# Exploring a minibinder against NagC

The starting design is a 71-residue minibinder that lays two helices against the N-acetylglucosamine-6P-responsive transcriptional repressor NagC, from Gammaproteobacteria. Between the helices, a short binder strand pairs with a target strand.

Target sequence: MTARSKTICKAANKGDALACEVIEYVGRHLGKTIAIAINLFNPQKIVVAGEIVEAEKVLLPAIEGCINAQALKAFRKNLPVVRSTLDHRSAIGAFALVKRAMLNGTLLQRLLES

Starting binder: SEEELSEEERERLIELLELAAELLEEFPGDIEIYPPGGNGEDDEEAMKVYKAAAERDVREIREEAKAVKKH

A model of the two together, with the target as the first chain:
């Protein structure tokens, strides 16, 4: 995670013009790429996760706009595009790795000694 | 009117493109694509295609930013 990504998302949520433009631009590119994946694989669900989801009010409409324009109607018709309901699905795996290292103490000592 | 970008507009466009590339470079791990009839896990093949396309987009955006800087 980067501090810059978090800052941009917060600014977009407060209506900052540049931040909104960045998030909309990103959303259009993601939506085009997602539409390609929809047309190739006919998926049953798309989940958007990570810190960029904090700007969902700007991000998701841009993504959905591209899906509506570029994905085959039959594949997108009942396709939910949702934010993750878990804190972080990939972070659950990372948390397990950190928990294991903390239980034997090696990761924390290496961070403190570096 | 003029179709050329002012220096301020060029700098803003460059900033937008660089920030977008940074976000898109981080983002491939933040989209999950679930196939029909699956067990709720994402589709490795769909994720590979999506990530490759996203990486191409990042490269194209950075090339566009370089082109704007040269003008």
């Amino acid at each position: 995670m980067t501090a810059r990504s978090k800052t941009i998302c917060k600014a977009a949520n407060k209506g900052d013009a540049l931040a909104c433009e960045v998030i909309e631009y990103v959303g259009r590119h993601l939506g085009k790429t997602i539409a390609i994946a929809i047309n190739l694989f006919n998926p049953q669900k798309i989940v958007v996760a990570g810190e960029i989801v904090e700007a969902e009010k700007v991000l998701l409409p841009a993504i959905e706009g591209c899906i509506n324009a570029q994905a085959l109607k039959a594949f997108r018709k009942n396709l939910p595009v949702v934010r993750s309901t878990l804190d972080h699905r990939s972070a659950i795996g990372a948390f397990a790795l950190v928990k294991r290292a903390m239980l034997n103490g090696t990761l924390l000592q290496r961070l403190l000694e570096s | 009117s003029e179709e050329e970008l002012s220096e301020e507009e060029r700098e803003r466009l460059i900033e937008l493109l660089e920030l977008a590339a940074e976000l898109l470079e981080e983002f491939p791990g933040d989209i999950e694509i679930y196939p029909p009839g699956g067990n709720g896990e994402d589709d490795e093949e769909a994720m590979k295609v999506y990530k490759a396309a996203a990486e191409r987009d990042v490269r194209e955006i950075r090339e566009e930013a370089k082109a704007v800087k040269k003008h």

Every structure and binding outcome here is computed, and none has been measured. Each variant is compared with the parent sequence, the best design so far, and its mutation is carried forward only if it improves the prediction.

## 1. Alanine 46 to phenylalanine

Ala46, in the binder's second helix, rests against target Phe41. In which direction does phenylalanine push binding?

Nowhere much, by prediction. The ring reaches target Ala37 too, but the binder shifts and loses other contacts, perhaps cancelling the gain.

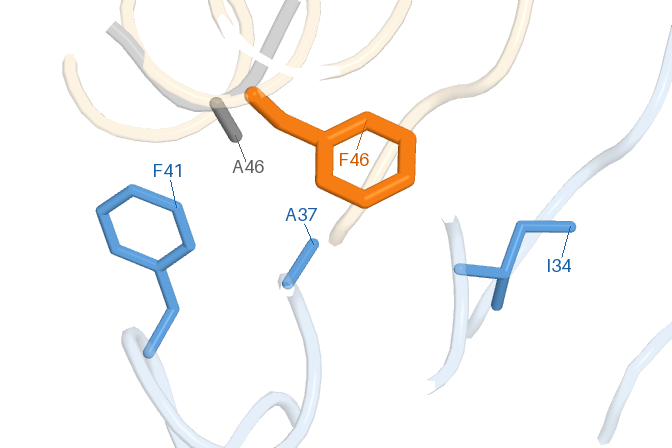
Alanine 46 to phenylalanine, overlaid on the new pose, with the old side chain gray, the new one orange, and target Ile34, Ala37 and Phe41 blue. In every panel, a dashed line is a polar contact in that particular model; the text follows the consensus of the predictions, so the two can differ.

## 2. Valine 49 to arginine

One turn along, binder Val49 also meets target Phe41. Does arginine give better affinity than the parent sequence has?

No, predicted affinity is poorer. No reliable pose emerges, but a long, charged side chain plausibly suits this hydrophobic contact less well.

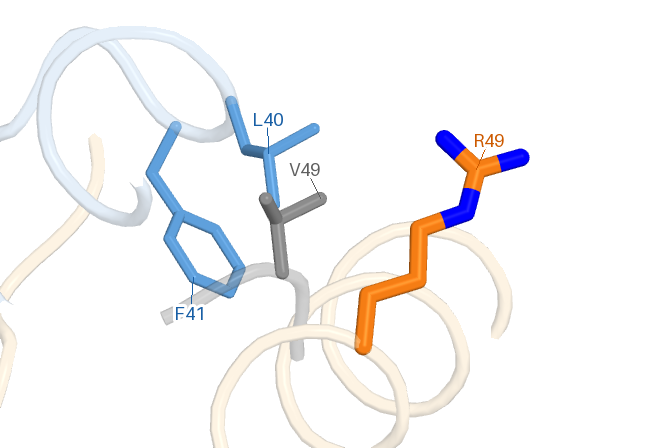
Valine 49 to arginine, with target Leu40 and Phe41.

## 3. Proline 28 to alanine

Pro28, late in the binder's first helix, has no consistent target contact. What does alanine do to affinity?

It raises predicted affinity greatly, and this variant becomes the parent sequence. Ala28 only grazes target Leu30, but neighbouring Phe27 gains target Cys9, Ile23 and Val26, while the helix's early turns lose some contacts. Proline lacks a backbone amide hydrogen, so replacing it may let the helix settle and seat Phe27 better.

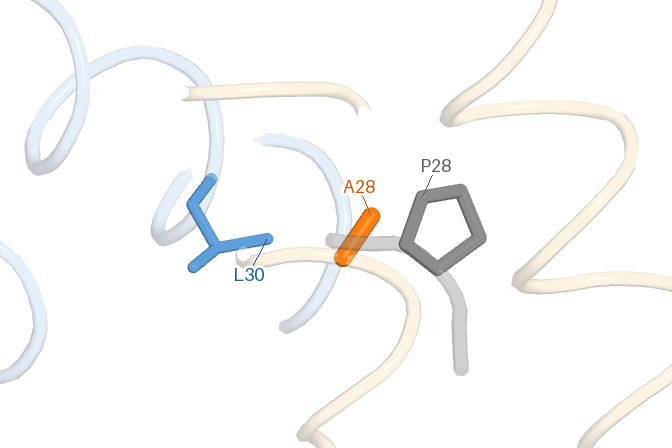
Proline 28 to alanine, with target Leu30.

## 4. Glutamate 22 to glutamine

Glu22, in the binder's first helix, forms a salt bridge with target Arg4. True or false: glutamine changes binding very little?

True, as modelled. Gln22 hydrogen-bonds to target Thr2 instead, apparently a fair exchange.

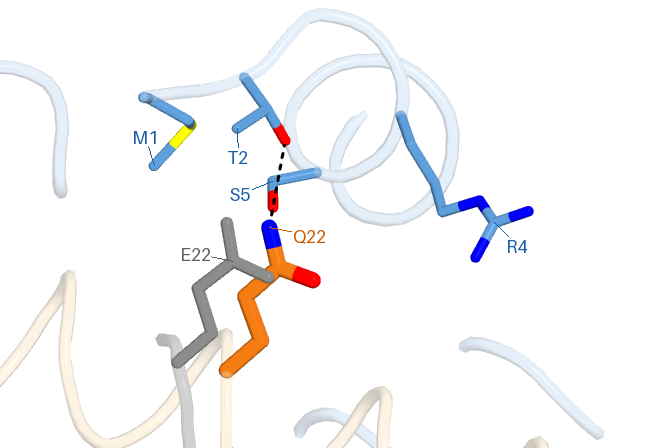
Glutamate 22 to glutamine, with target Thr2 and Arg4.

## 5. Glutamate 32 to leucine

Binder Glu32 pairs with target Val47, strand to strand. Can you tell whether binding gets worse or better with leucine?

Most likely neither, the prediction says. Leu32 keeps the backbone hydrogen bond, which probably needs no particular side chain.

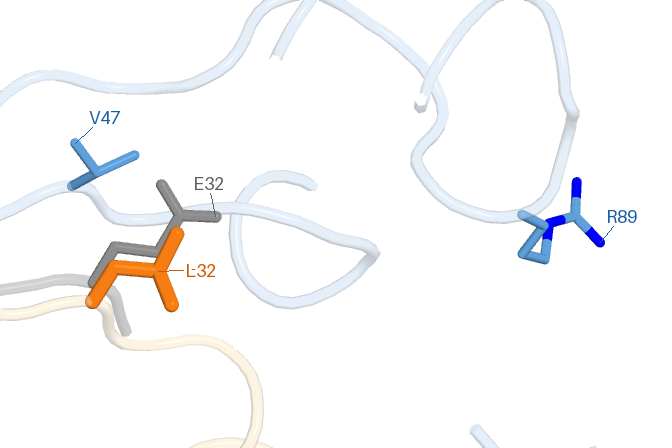
Glutamate 32 to leucine, with target Val47 and Arg89.

## 6. Glutamate 45 to alanine

Glu45, in the binder's second helix, leans on target Phe41. Is the alanine variant a stronger binder?

No, it is expected to bind about as well. Ala45 hardly reaches that ring, suggesting the glutamate's contact contributes little.

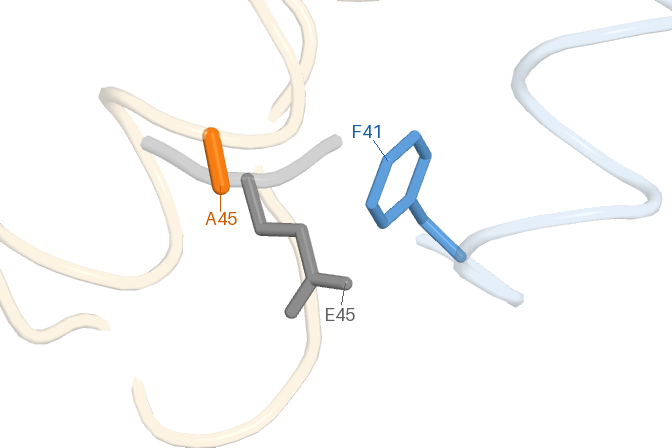
Glutamate 45 to alanine, with target Phe41.

## 7. Isoleucine 33 to tyrosine

Ile33, on the binder's strand, nestles against target Pro43 and Ile46. Which way does tyrosine push binding?

Sharply downward, by prediction. The variant cannot be placed with confidence; the larger, polar-tipped ring may crowd this spot and disrupt strand pairing.

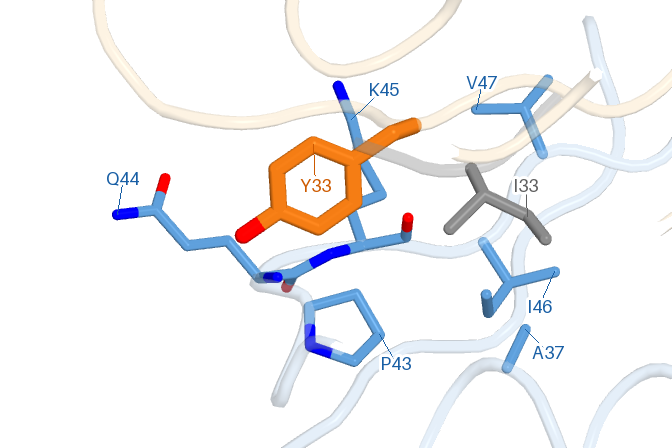
Isoleucine 33 to tyrosine, overlaid on the earlier pose, with target Ala37, Pro43 and Ile46.

## 8. Leucine 16 to methionine

Leu16, in the binder's first helix, now touches target Leu18. Does methionine give better affinity than the parent sequence has?

No, computed affinity is about equal. Met16 touches target Val22 instead, seemingly trading one hydrophobic contact for another.

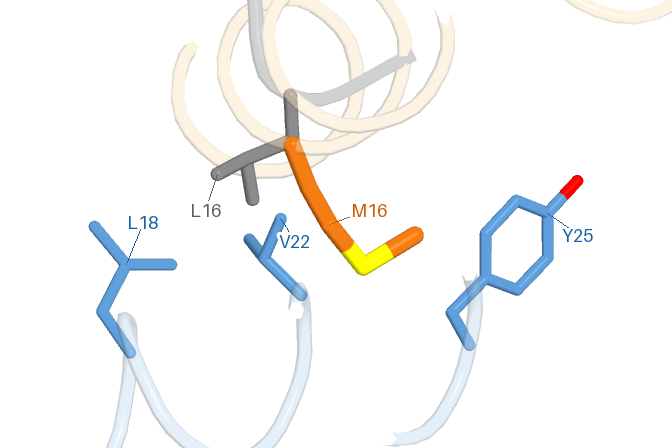
Leucine 16 to methionine, with target Leu18, Val22 and Tyr25.

## 9. Aspartate 30 to tyrosine

Asp30 ends the binder's first helix, touching target Ala49 and Ile52 and sharing a backbone hydrogen bond with the former. What does tyrosine do to affinity?

It raises predicted affinity, and the mutation is kept. Tyr30 preserves those contacts, lies against target Met1 and hydrogen-bonds to its backbone. Binder Phe27 gains target Ser5, while binder Tyr50 loses target Leu30. Tyrosine's longer reach probably helps secure this edge of the interface.

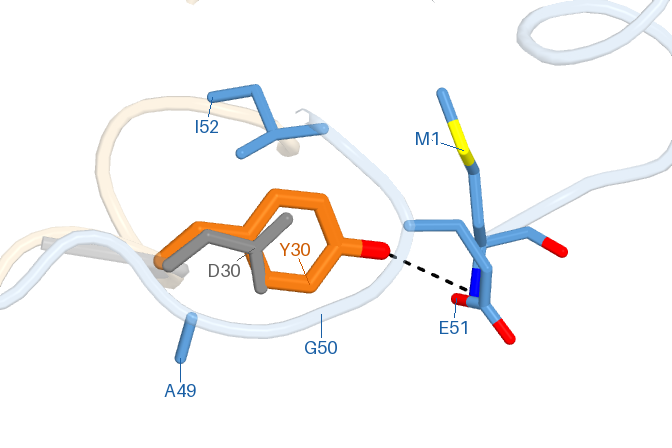
Aspartate 30 to tyrosine, with target Met1, Ala49 and Ile52.

## 10. Leucine 16 to histidine

Binder Leu16 currently contacts target Leu18 and Val22. True or false: histidine changes binding very little?

False; modelled binding improves, giving a new parent sequence. His16 meets target Glu21, Val22 and Tyr25. A polar ring may suit this mix of acidic, aliphatic and aromatic neighbours better than leucine or methionine does.

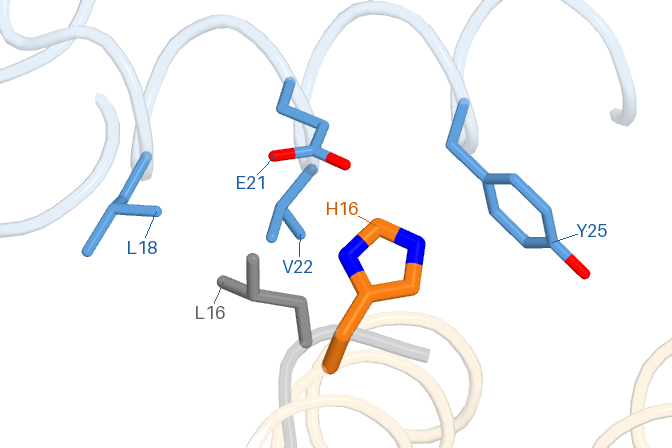
Leucine 16 to histidine, with target Leu18, Glu21, Val22 and Tyr25.

## 11. Glutamate 32 to serine

Binder Glu32 still pairs with target Val47. Would you say binding gets worse or better with serine?

Most likely neither, as computed. The hydrogen bond survives, as with leucine, again suggesting the backbone does the work.

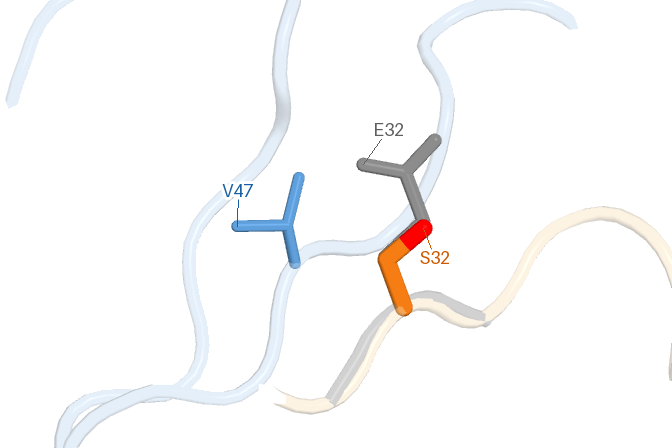
Glutamate 32 to serine, overlaid on the new pose, with target Val47.

## 12. Glutamate 15 to leucine

Glu15, in the binder's first helix, now lacks a lasting target contact. Is the leucine variant a stronger binder?

No, predicted binding is similar. Leu15 reaches target Leu18, but binder Leu23, Phe27 and Ile33 lose contacts, possibly offsetting this.

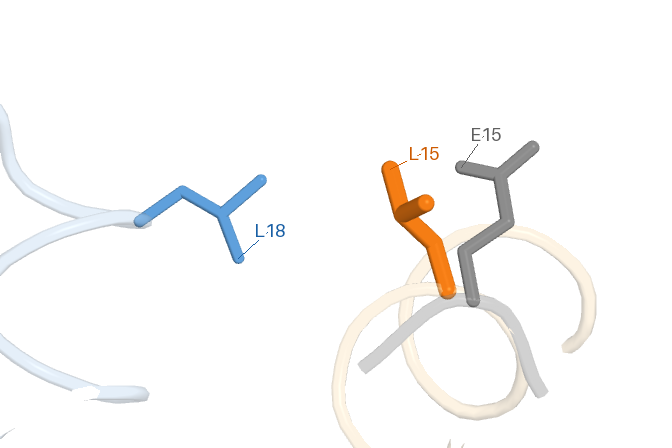
Glutamate 15 to leucine, with target Leu18.

## 13. Tyrosine 34 to aspartate

Tyr34, on the binder's strand, makes backbone hydrogen bonds with target Gln44 and Lys45 and lies across Lys45 and Val47. In which direction does aspartate push binding?

The prediction stays about level. Asp34 keeps the backbone bonds and adds a salt bridge with target Lys45, which may compensate for losing Val47.

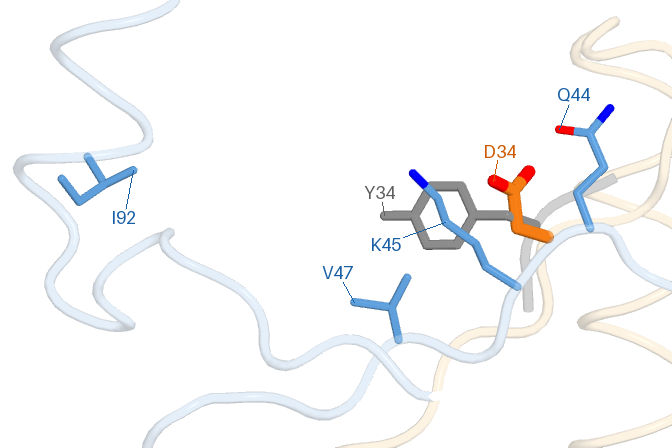
Tyrosine 34 to aspartate, with target Gln44, Lys45 and Val47.

## 14. Tyrosine 50 to phenylalanine

Tyr50, in the binder's second helix, sits against target Thr33 and Ile34. Does phenylalanine give better affinity?

No, expected affinity is about equal. Phe50 keeps the same partners, so the hydroxyl appears dispensable.

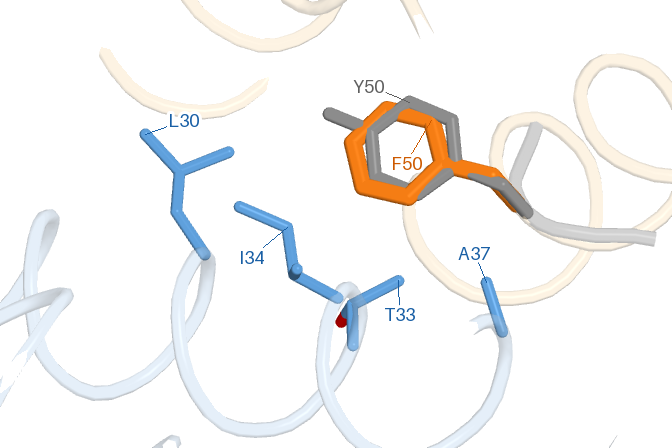
Tyrosine 50 to phenylalanine, with target Leu30, Thr33 and Ile34.

## 15. Asparagine 39 to glutamine

Asn39, in a binder loop, just brushes target Ala96 and Arg100. What does glutamine do to affinity?

It leaves predicted affinity essentially unchanged. Gln39 finds no regular partner, so this position seems peripheral.

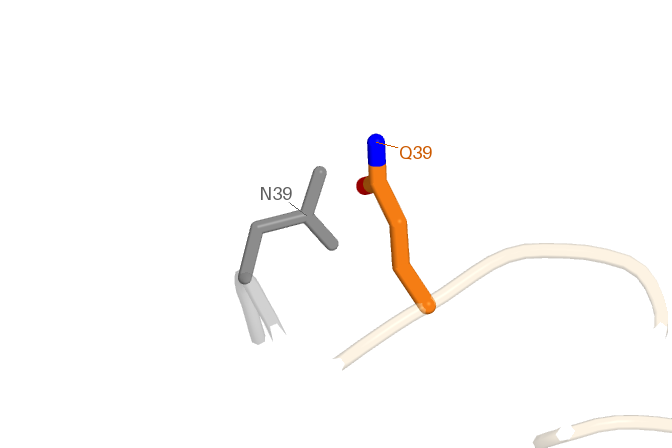
Asparagine 39 to glutamine, overlaid on the new pose, with no target residue near enough to draw.

## 16. Tyrosine 34 to glycine

Binder Tyr34 still bonds to target Gln44 and Lys45 and covers Lys45 and Val47. True or false: glycine changes binding very little?

True, in the prediction. Gly34 retains only the backbone bond to target Lys45, while binder Ile33 gains target Ile34 and Ala37. As with aspartate, the ring seems unnecessary.

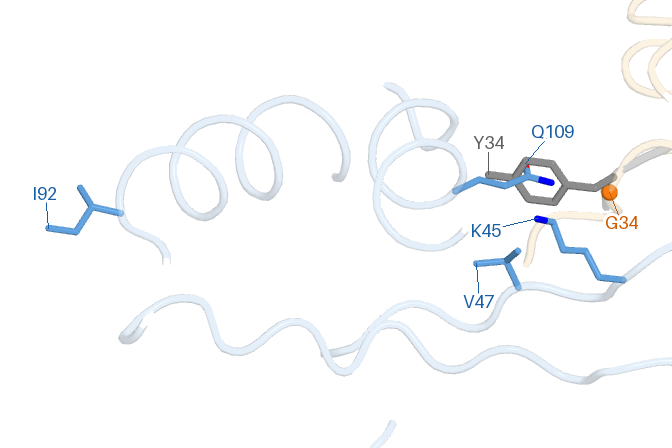
Tyrosine 34 to glycine, with target Lys45 and Val47.

## 17. Alanine 54 to leucine

Ala54, in the binder's second helix, scarcely reaches target Thr33. Can you tell whether binding gets worse or better with leucine?

Most likely neither, as modelled. Leu54 settles against target Leu30 and Thr33; the contacts do not explain why this brings no gain.

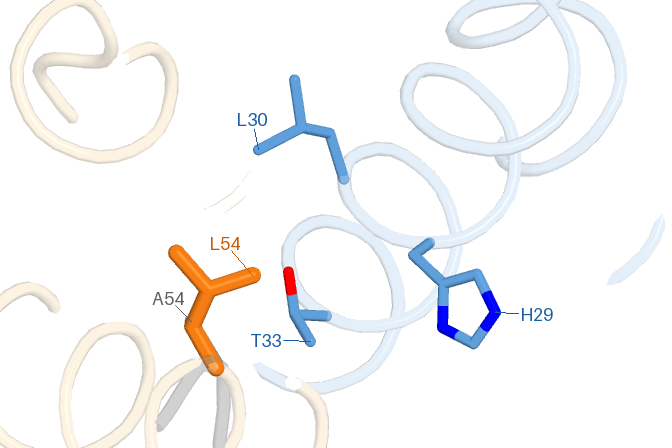
Alanine 54 to leucine, with target His29, Leu30 and Thr33.

## 18. Alanine 46 to isoleucine

Binder Ala46 still rests on target Phe41. Is the isoleucine variant a stronger binder?

No, it is predicted to bind about as well. Ile46 meets the same ring and, as with phenylalanine, extra bulk seems to offer little.

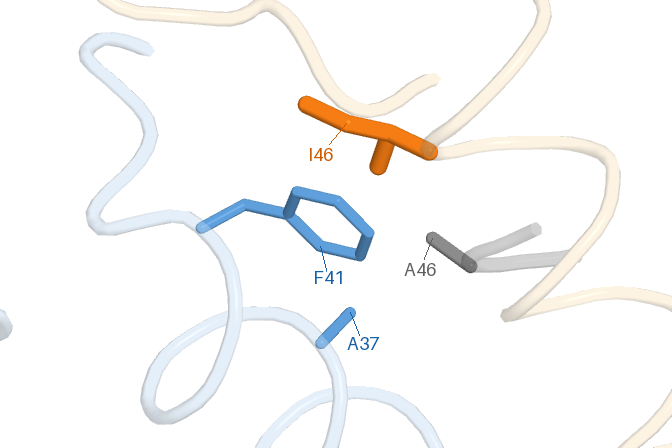
Alanine 46 to isoleucine, with target Ala37 and Phe41.

## What the predictions favor

The best design carries proline 28 to alanine, aspartate 30 to tyrosine and leucine 16 to histidine, and is predicted to bind far better than the start.

Final binder: SEEELSEEERERLIEHLELAAELLEEFAGYIEIYPPGGNGEDDEEAMKVYKAAAERDVREIREEAKAVKKH

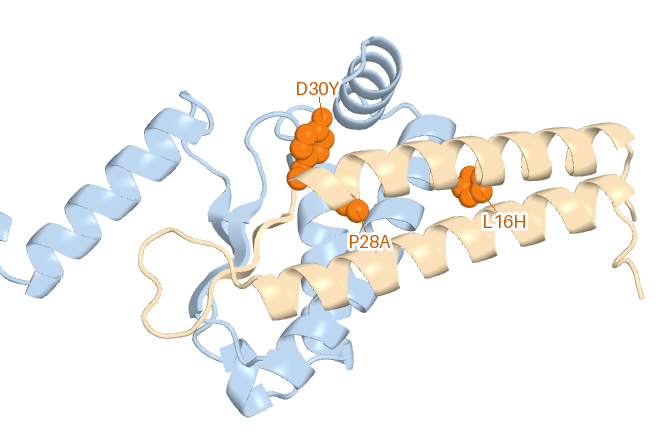
The final complex, with the target pale blue, the binder pale orange and the mutated side chains as orange spheres.

Along the binder's first helix, the predictions favor a hydrophobic face: Leu19, Leu23 and Leu24 cover target Ile8, Val22, Val26 and Leu30, while Phe27 sits among target Cys9, Ile23, Ile52 and Leu59. Alanine in place of proline at binder position 28 gives the largest gain, probably by supporting that face. Rings with polar groups suit its ends, at positions 16 and 30.

On the binder's strand, positions 32 and 34 supply backbone pairing and tolerate very different side chains, whereas position 33 favors isoleucine. In the second helix, the predictions favor hydrophobic Val49 against target Phe41 and accept either tyrosine or phenylalanine at binder position 50.

They argue against tyrosine at binder position 33 and arginine at 49, and show no benefit from the more hydrophobic residues tried at 15, 46 and 54.